Designing a minibinder against an antibiotic biosynthesis monooxygenase

Target, an antibiotic biosynthesis monooxygenase from Pikeienuella (possibly one domain of it): MIVITGEIEFHPEDAWPAMSAALAMMESSAAEDGCFVYRFYADILNPRRFRVYEEWRDEAALQAHFRSPHMAVFQEKLGKLRVLDRRLYRMSVDVVASLGAGAGGV

Starting binder, a minibinder of 94 residues: DEEERRERIREAMLMLRSAFSDPDFKKLKKRIKNGEKLTPSERRLARLFYTFRRAQLARLAEALSEGGHHGHHHHGDEDEEDERWERRRRRRRQ

Predicted complex (target, then binder):
């Protein structure tokens, strides 16, 4: 399994176009084969800073995502916006364990 | 402090400006006014827009009330209808 996560912060003048583009991207990406999770989350203290969280079955699913028409549309929209900060990470995940059974986690 | 309050006001106004100038939402708003039926995706976008606008207006109102009442708020006729709808929603939640 491949996890992609990171943060993107937009200029306040681009906040709505960014949020609108993120909604469309979530809806299209969630329908892809091999997409387990695709979500944007707004920071509760800064609503123009988003965390993206993505879970992909394998490399083939992720590469198909990069080639998708909705990725091309999303990248074009982002190219017109002022990004103040962007940090994105890719992780290979071999084991997933729940913490809900007695760990008390958040 | 007063500088943090001014920064919150400036940010809320810039974010509201970003929503008012969105040509994609202007097309959707026109369809709503014409009585056209919306797809599920279009309804989600409309809900997101009004939630976003309400949040920024609330931030602006809160910041202005802390330092003094000097909020001036001017909209065109179409924007006034949207604002009236949002105000009615807030009142119903009380």
């Amino acid at each position: 399994m491949i996890v992609i996560t990171g943060e993107i912060e937009f200029h306040p003048e681009d906040a709505w176009p960014a949020m609108s583009a993120a909604l469309a991207m979530m809806e299209s990406s969630a329908a892809e084969d091999g997409c387990f999770v695709y979500r944007f989350y707004a920071d509760i203290l800064n609503p123009r800073r988003f965390r993206v969280y993505e879970e992909w079955r394998d490399e083939a699913a992720l590469q198909a995502h990069f080639r998708s028409p909705h990725m091309a549309v999303f990248q074009e929209k982002l190219g017109k916006l002022r990004v103040l900060d962007r940090r994105l990470y890719r992780m290979s995940v071999d084991v997933v364990a729940s913490l809900g059974a007695g760990a008390g986690g958040v | 402090d007063e500088e943090e309050r001014r920064e919150r006001i400036r940010e809320a106004m810039l974010m509201l400006r970003s929503a008012f100038s969105d040509p994609d939402f202007k097309k959707l708003k026109k369809r709503i006014k014409n009585g056209e039926k919306l797809t599920p995706s279009e309804r989600r976008l409309a809900r997101l827009f009004y939630t976003f606008r309400r949040a920024q207006l609330a931030r602006l109102a809160e910041a202005l009330s802390e330092g003094g009442h000097h909020g001036h708020h001017h909209h065109g006729d179409e924007d006034e209808e949207d604002e009236r709808w949002e105000r009615r929603r807030r009142r119903r939640r009380q």

The site on the target is mostly helical. Pro12, Glu13, Ala15, Trp16, Pro17, Met19, Ser20, Leu23 and Glu27 lie in helices, while His11, Pro47 and Arg48 sit in loops. It is largely nonpolar, with Trp16 at its heart and charged residues around it.

The starting binder meets this surface with two helices. From helix 1, Glu11 forms a salt bridge with the target's Arg48, Leu14 and Met15 pack around Pro12, and the side chain of Ser18 hydrogen-bonds to the backbone of Trp16. Asp22, in the loop that follows, hydrogen-bonds to Trp16. From helix 3, Ser41 and Arg44 both engage Glu27, while Leu45, Leu48, Phe49 and Phe52 cover Trp16 and its nonpolar neighbors.

The structures and the outcomes below are all computed; none of them has been measured. Each round makes two replacements in the reference, the best design so far. A pair that comes out ahead is carried forward in a new reference; any other pair is dropped.

Problem: On helix 3, Ser41Lys and Leu48Glu are made together. One residue faces the target's Glu27, the other its nonpolar patch. How does the pair fare?

Solution: It comes out far behind the reference in the prediction. Ser41 had a hydrogen bond to Glu27, which Lys41 now only grazes. Leu48 had packed on Trp16, Met19 and Leu23, and Glu48 keeps only Leu23. Nearby, Leu45 loses Ser20 and Leu23. A likely reason is that a charged side chain at 48 suits this greasy surface poorly.

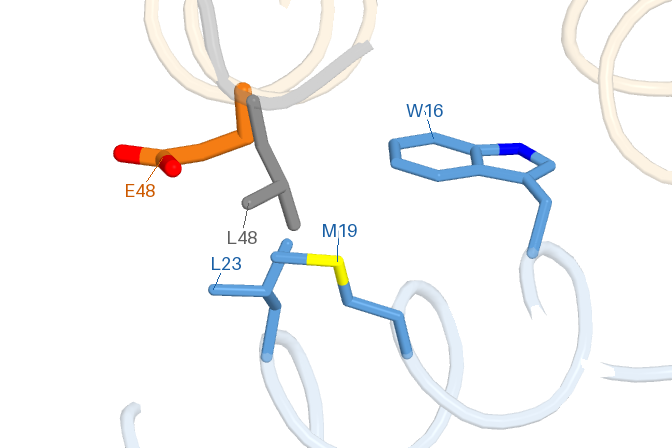
Close-up of Leu48Glu with the target's Trp16, Met19 and Leu23; the old side chain is gray, the new one orange and the target blue. Throughout, dashed lines are the polar contacts of just the one model drawn; the description keeps to bonds found in a majority of the models.

Problem: The next round returns to helix 3 with Arg44Met and Leu48Val. Arg44 pairs with the target's Glu27, and Leu48 packs in the nonpolar patch. Does a fully nonpolar pair do better?

Solution: No, the pair is computed to be strongly unfavorable. Val48 still reaches Trp16, Met19 and Leu23, as leucine did. Met44, however, gives up the salt bridge with Glu27 and packs on Leu23 instead. The lost charge pairing probably contributes, though the two replacements are not tested apart.

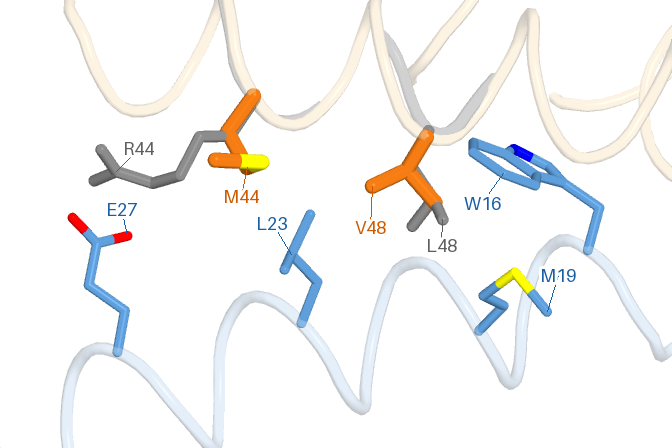
Close-up of Leu48Val and Arg44Met, with the target's Trp16, Met19, Leu23 and Glu27.

Problem: Attention moves to helix 1, with Arg17Phe and Ser18Arg. Arg17 only brushes the target's Glu13, whereas Ser18 packs on Glu13 and hydrogen-bonds to the backbone of Trp16. What follows when the large residue and the small one change character?

Solution: In the prediction this variant falls far behind. The model no longer settles on a dependable placement for the binder, so no new contacts can be read for Phe17 or Arg18. One plausible factor is size, since arginine is much bulkier than the serine that sat close to the target.

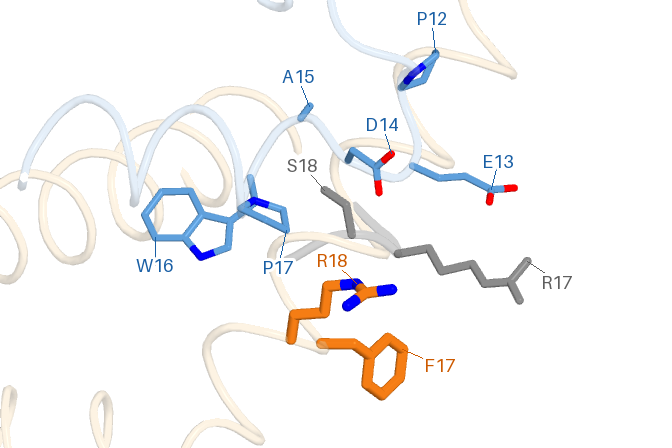
Close-up of Ser18Arg and Arg17Phe, the variant laid onto the earlier design's pose, with the target's Pro12, Glu13, Asp14, Ala15, Trp16 and Pro17.

Problem: Asp24Ser, on helix 2, is combined with Phe52Leu, on helix 3. Asp24 has no steady contact with the target; Phe52 packs on Ala15, Trp16 and Met19. Can leucine stand in for the aromatic ring?

Solution: The pair is computed to be highly unfavorable, and the reference stays as it was. The predicted complex loses its definition, leaving the new contacts unreadable. Since Asp24 had little to lose, the missing ring beside Trp16 is the likelier cause, but that remains an inference.

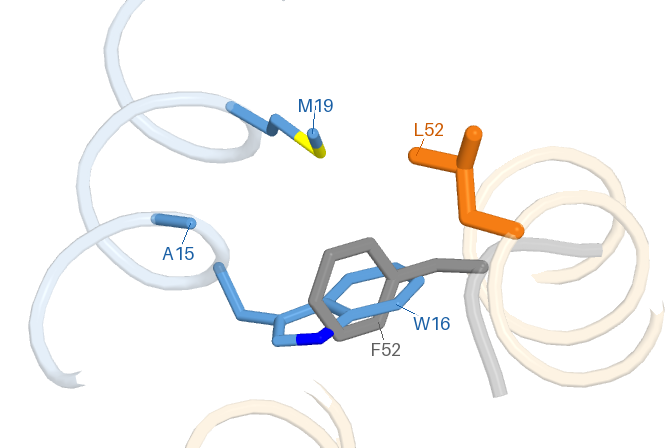
Close-up of Phe52Leu, with the target's Ala15, Trp16 and Met19.

Problem: Ser18Val on helix 1 joins Phe52Thr on helix 3. A small polar residue becomes nonpolar, and a large aromatic one becomes small and polar. Is the exchange a good one?

Solution: Far behind the reference is where this design comes out. Before the change, Ser18 touched Glu13 and bonded to the backbone of Trp16, and Phe52 covered Ala15, Trp16 and Met19. Afterwards the model gives no trustworthy arrangement. Threonine offers much less nonpolar surface than phenylalanine, which may explain part of the drop.

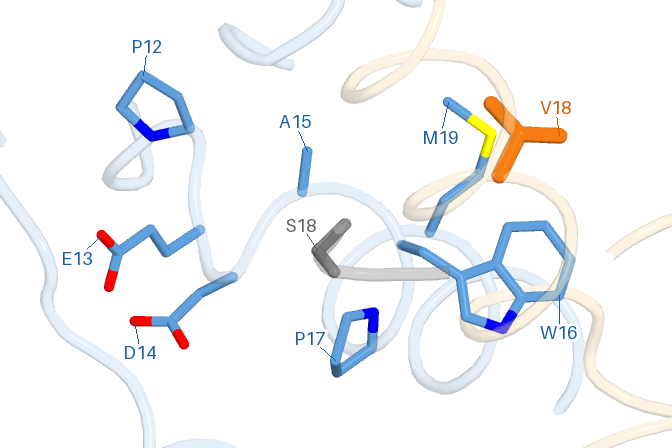
Close-up of Ser18Val, the variant laid onto the earlier design's pose, with the target's Pro12, Glu13, Asp14, Ala15, Trp16, Pro17 and Met19.

Problem: Two larger nonpolar side chains are placed on helix 3, by Leu48Phe and Gln56Met. Leu48 already packs on Trp16, Met19 and Leu23, while Gln56 hardly meets the target's Pro47. Does more nonpolar bulk help?

Solution: It does not; the variant comes out behind, by a clear margin though not an extreme one. Phe48 keeps all three of leucine's contacts, Met56 now packs on Pro47, and the binder's Phe25 gains Trp16. Against that, Glu11 no longer packs on Arg48, and Phe52 loses Ala15. These gains and losses do not by themselves explain the result.

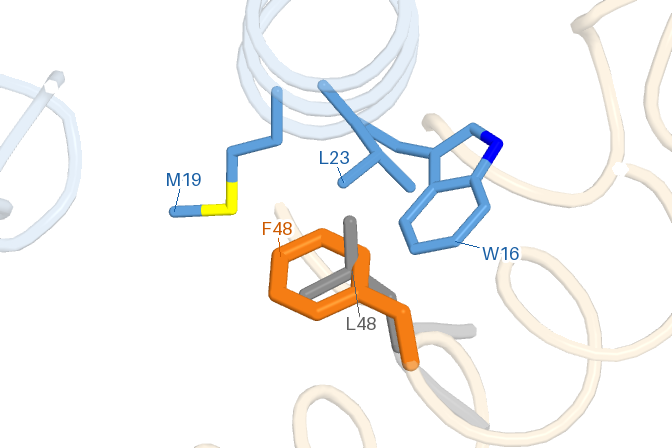
Close-up of Leu48Phe, with the target's Trp16, Met19 and Leu23.

Problem: Met15Gln and Arg44Glu are introduced at once. Met15, on helix 1, packs on Pro12, Ala15 and Pro47; Arg44, on helix 3, holds a salt bridge with Glu27. What does the prediction make of a polar residue at the first site and a reversed charge at the second?

Solution: It places the pair far behind the reference. The binder's position is no longer predicted with any certainty, so neither new side chain has readable contacts. Charge offers a sensible partial reason: Glu44 would bring a negative group toward the negative Glu27, where arginine had been its opposite.

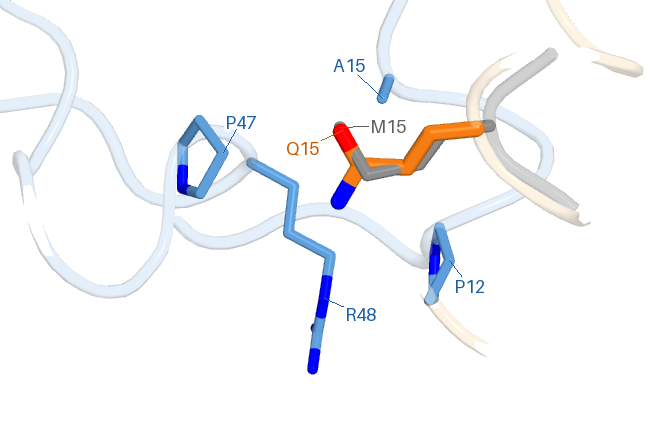
Close-up of Met15Gln, with the target's Pro12, Ala15, Pro47 and Arg48.

Problem: Now come two conservative replacements, Asp24Glu on helix 2 and Phe49Tyr on helix 3. Asp24 makes no steady contact, and Phe49 packs on Trp16. Can such small changes matter?

Solution: They can, for this pair comes out ahead in the prediction and becomes the new reference. Glu24 forms a salt bridge with Lys77, a helix residue of the target, while Tyr49 still packs on Trp16. Met15 also gains contact with Arg48. The new pairing of opposite charges may well help, but the round does not separate it from the tyrosine.

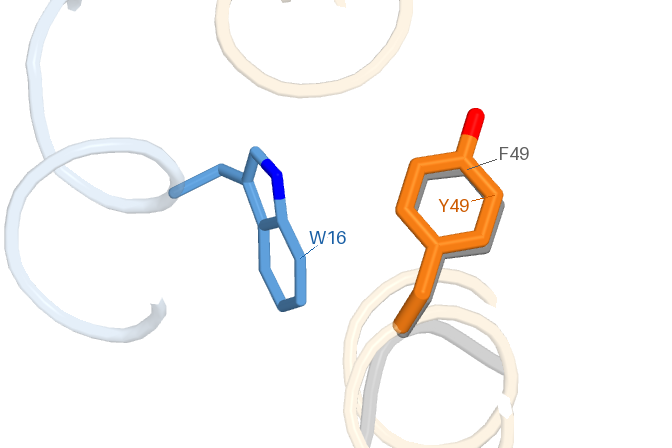
Close-up of Phe49Tyr, with the target's Trp16.

Problem: With Glu24 and Tyr49 in place, the next round makes Asp22Met in the loop and Tyr49Val on helix 3. Both residues meet the target's Trp16, Asp22 through a hydrogen bond as well as packing. Will two nonpolar side chains serve it as well?

Solution: The change is computed to be very unfavorable, so Asp22 and Tyr49 remain. No reliable pose emerges, and the fate of either contact cannot be followed. Valine lacks the aromatic ring that both phenylalanine and tyrosine present to Trp16, a possible contributor here.

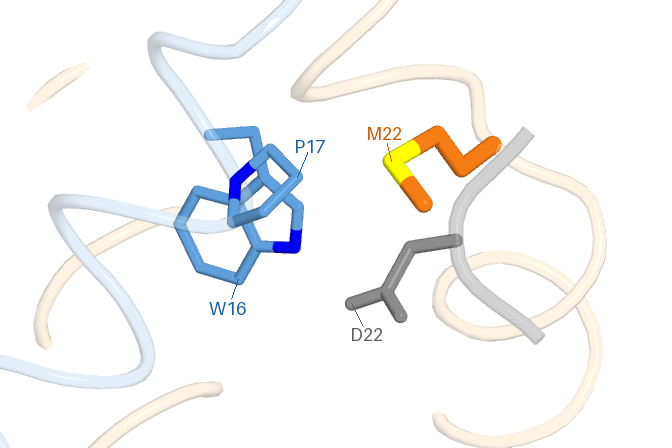
Close-up of Asp22Met, the variant laid onto the earlier design's pose, with the target's Trp16 and Pro17.

Problem: Helix 1 receives Leu14Met and Ser18Val. Leu14 packs on Pro12 and Glu13. In the present reference Ser18 packs on Glu13 and Asp14 and hydrogen-bonds to the backbone of Trp16. How well are these replacements tolerated?

Solution: Poorly: the variant lands far behind in the prediction. Met14 keeps both of leucine's contacts. Val18 packs on Glu13 and Pro17, but the hydrogen bond and the contact with Asp14 are gone, and Leu45 loses Ser20. Most of the visible change surrounds position 18, yet the contacts alone do not account for so large a fall.

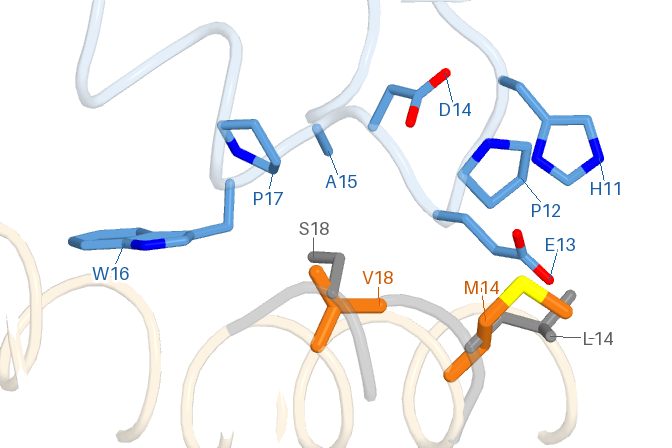
Close-up of Ser18Val and Leu14Met, with the target's His11, Pro12, Glu13, Asp14, Ala15, Trp16 and Pro17.

Problem: Glu11Arg on helix 1 is paired with Phe25Gln on helix 2. Glu11 packs on Pro12 and Arg48 and forms a salt bridge with Arg48; Phe25 just reaches Trp16. What happens when the charge at 11 is reversed?

Solution: The pair comes out well behind, a large loss. Arg11 now sits near Arg48, positive beside positive, where there had been an attraction. Gln25 touches Trp16 as lightly as phenylalanine did. Repulsion between like charges is the most natural explanation, though Phe25Gln cannot be ruled out as a contributor.

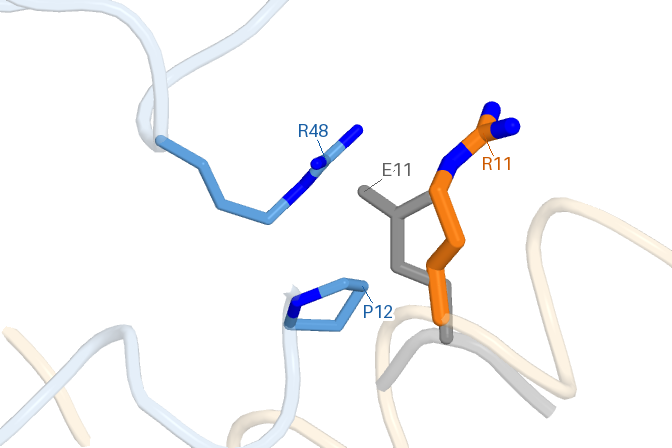
Close-up of Glu11Arg, with the target's Pro12 and Arg48.

Problem: Ser18Trp on helix 1 and Phe52Leu on helix 3 move an aromatic ring, in effect, from one helix to the other. Ser18 lies close to Glu13, Asp14 and Trp16; Phe52 covers Ala15, Trp16 and Met19. Is the new arrangement as good?

Solution: By a wide margin, the prediction prefers the reference. The binder cannot be placed with confidence, so whether Trp18 finds a partner is unknown. Tryptophan is far larger than serine and may simply not fit where that residue approached the target, but the loss of Phe52 is tangled up in the same result.

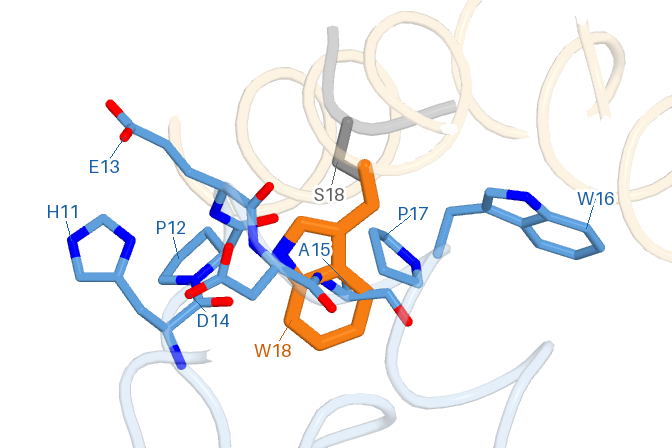
Close-up of Ser18Trp, the variant laid onto the earlier design's pose, with the target's His11, Pro12, Glu13, Asp14, Ala15, Trp16 and Pro17.

Problem: Ser18Phe is made along with Glu24Asn on helix 2. The first puts a ring in place of a small residue; the second removes the charge that pairs with the target's Lys77. Does the design hold up?

Solution: It is computed to be far less favorable than the reference, which keeps Ser18 and Glu24. Once more the predicted pose is too uncertain for contacts to be read. Asparagine is neutral and cannot form a salt bridge with Lys77, which may account for some of the loss; phenylalanine's bulk may account for more.

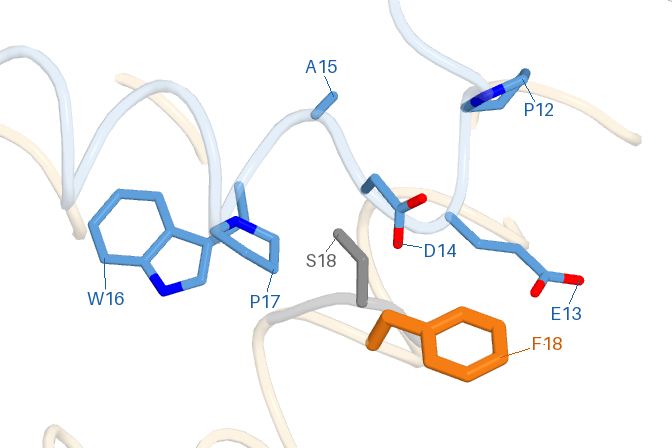
Close-up of Ser18Phe, with the target's Pro12, Glu13, Asp14, Ala15, Trp16 and Pro17.

Problem: Glu11Ser on helix 1 comes with Leu45Ile on helix 3. Glu11 pairs with Arg48, and Leu45 packs on Trp16, Ser20 and Leu23. Which contacts survive?

Solution: Overall the variant trails the reference by a large amount. Ile45 preserves all three of leucine's contacts. Ser11, by contrast, makes only faint contact with Pro12 and Arg48, and the salt bridge is gone. An uncharged side chain cannot replace that attraction, so position 11 is the likelier source of the loss.

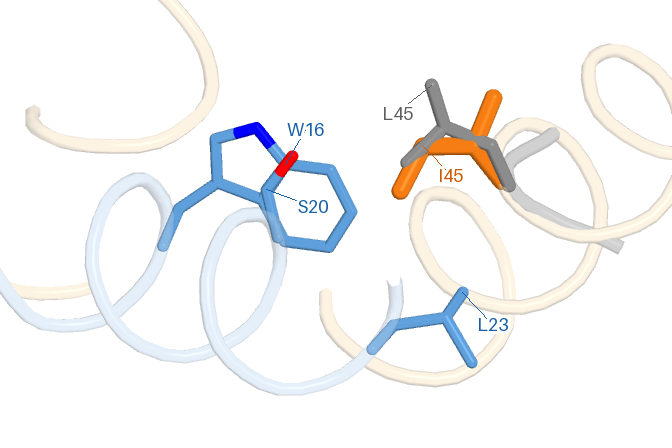
Close-up of Leu45Ile, with the target's Trp16, Ser20 and Leu23.

Problem: Leu48Met and Phe52Leu alter two neighbors in the nonpolar stretch of helix 3. Between them, the original residues cover Ala15, Trp16, Met19 and Leu23. Do other nonpolar side chains cover the same ground?

Solution: Not in the prediction, where the pair comes out far behind. Met48 holds Trp16 and Met19 but loses Leu23. Leu52 has only light contact with Trp16 and Met19 and none with Ala15. Phe25 gains packing on Trp16, evidently too little to compensate. The smaller, non-aromatic residue at 52 probably leaves Trp16 less well covered.

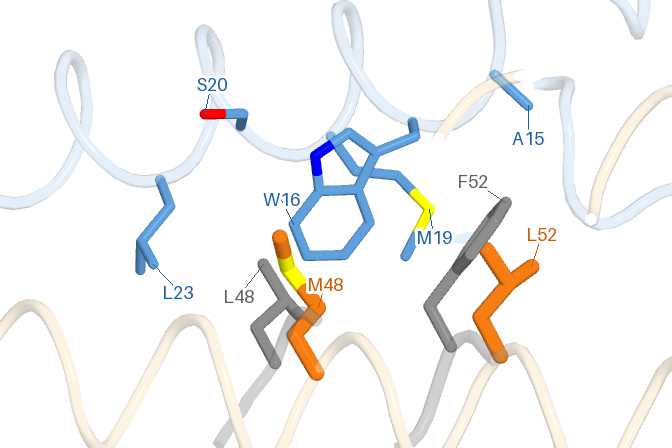
Close-up of Leu48Met and Phe52Leu, with the target's Ala15, Trp16, Met19, Ser20 and Leu23.

Problem: Glu11Trp on helix 1 and Phe52Ile on helix 3 are tried together. One exchanges a charge for a large ring, the other a ring for a branched nonpolar side chain. Does the interface accept them?

Solution: The prediction says no, and by a large margin. Its pose is not dependable, so the contacts of Trp11 and Ile52 stay unknown. What is replaced is clear: a salt bridge to Arg48 and aromatic packing on Ala15, Trp16 and Met19. Tryptophan carries no charge to offer Arg48, a plausible part of the cause.

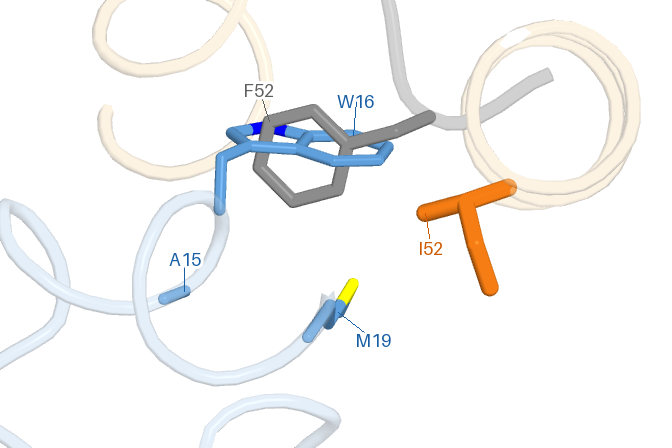
Close-up of Phe52Ile, with the target's Ala15, Trp16 and Met19.

Problem: Two residues of helix 1 become smaller through Glu11Asp and Ser18Gly. The first keeps its negative charge; the second gives up its side chain, and with it the hydrogen bond to the backbone of Trp16. Is that a price worth paying?

Solution: The pair is computed to be favorable and replaces the reference. Asp11 retains the salt bridge with Arg48 and the packing on Pro12. Gly18 makes only slight contact with Glu13, Trp16 and Pro17, and Met15 loses Ala15. The design improves despite these losses, perhaps because glycine lets the helix sit comfortably against the target, but the contacts do not prove it.

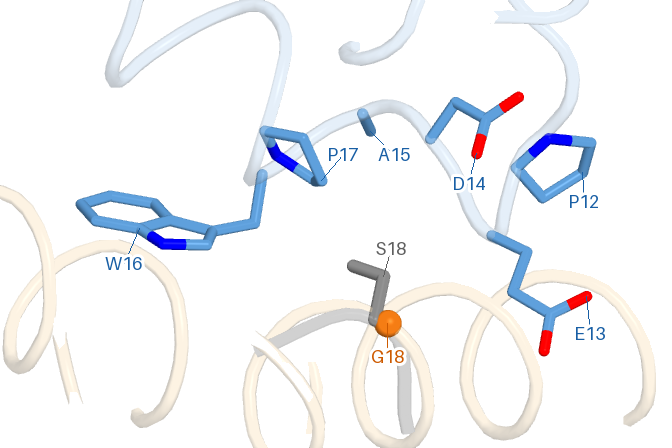
Close-up of Ser18Gly, with the target's Pro12, Glu13, Asp14, Ala15, Trp16 and Pro17.

This last reference is the best design overall, and it is predicted to be far better than the starting binder. It carries four replacements: Glu11Asp, Ser18Gly, Asp24Glu and Phe49Tyr. Its interface is modelled with confidence, and also includes a salt bridge from Arg17 to the target's Glu13 and packing of Arg59 on Pro47.

Final binder: DEEERRERIRDAMLMLRGAFSDPEFKKLKKRIKNGEKLTPSERRLARLYYTFRRAQLARLAEALSEGGHHGHHHHGDEDEEDERWERRRRRRRQ

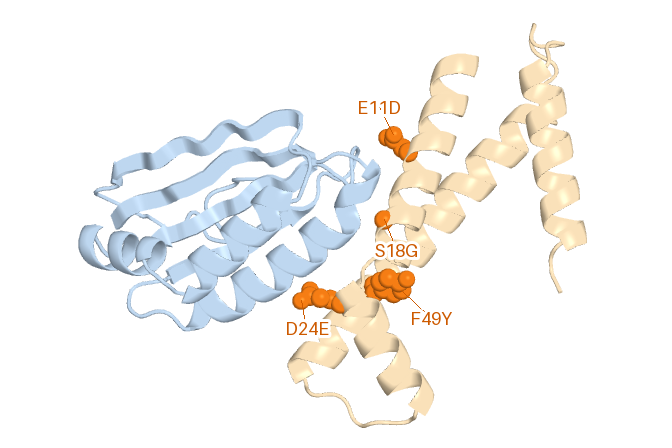
The whole final complex, with the target in pale blue, the binder in pale orange, and the side chains that differ from the start shown as orange spheres.

What does this target want from a binder? The predictions favor a nonpolar face on helix 3 laid over Trp16, with matching charges around it. Every round changes two residues, so these lessons are inferences about positions rather than isolated effects. Phe52 looks hardest to replace: leucine, isoleucine and threonine all appear only in losing pairs. Position 49 favors an aromatic residue, with tyrosine in a winning pair and valine in a losing one. Leucine remains the best choice seen at 48, since glutamate, valine, phenylalanine and methionine all come with losses, and leucine also serves well at 14 and 45.

Around that core, position 11 wants a negative charge for Arg48, position 24 a glutamate for Lys77, and position 44 an arginine for Glu27. Ser41, Asp22 and Met15 are best kept, though each is tested only once and in company. Position 18 favors something very small: glycine is in a winning pair, while valine, arginine, phenylalanine and tryptophan are all in losing ones. The things to avoid, then, are bulk at 18, reversed or missing charge at 11 and 44, a charge at 48, and the loss of the ring at 52.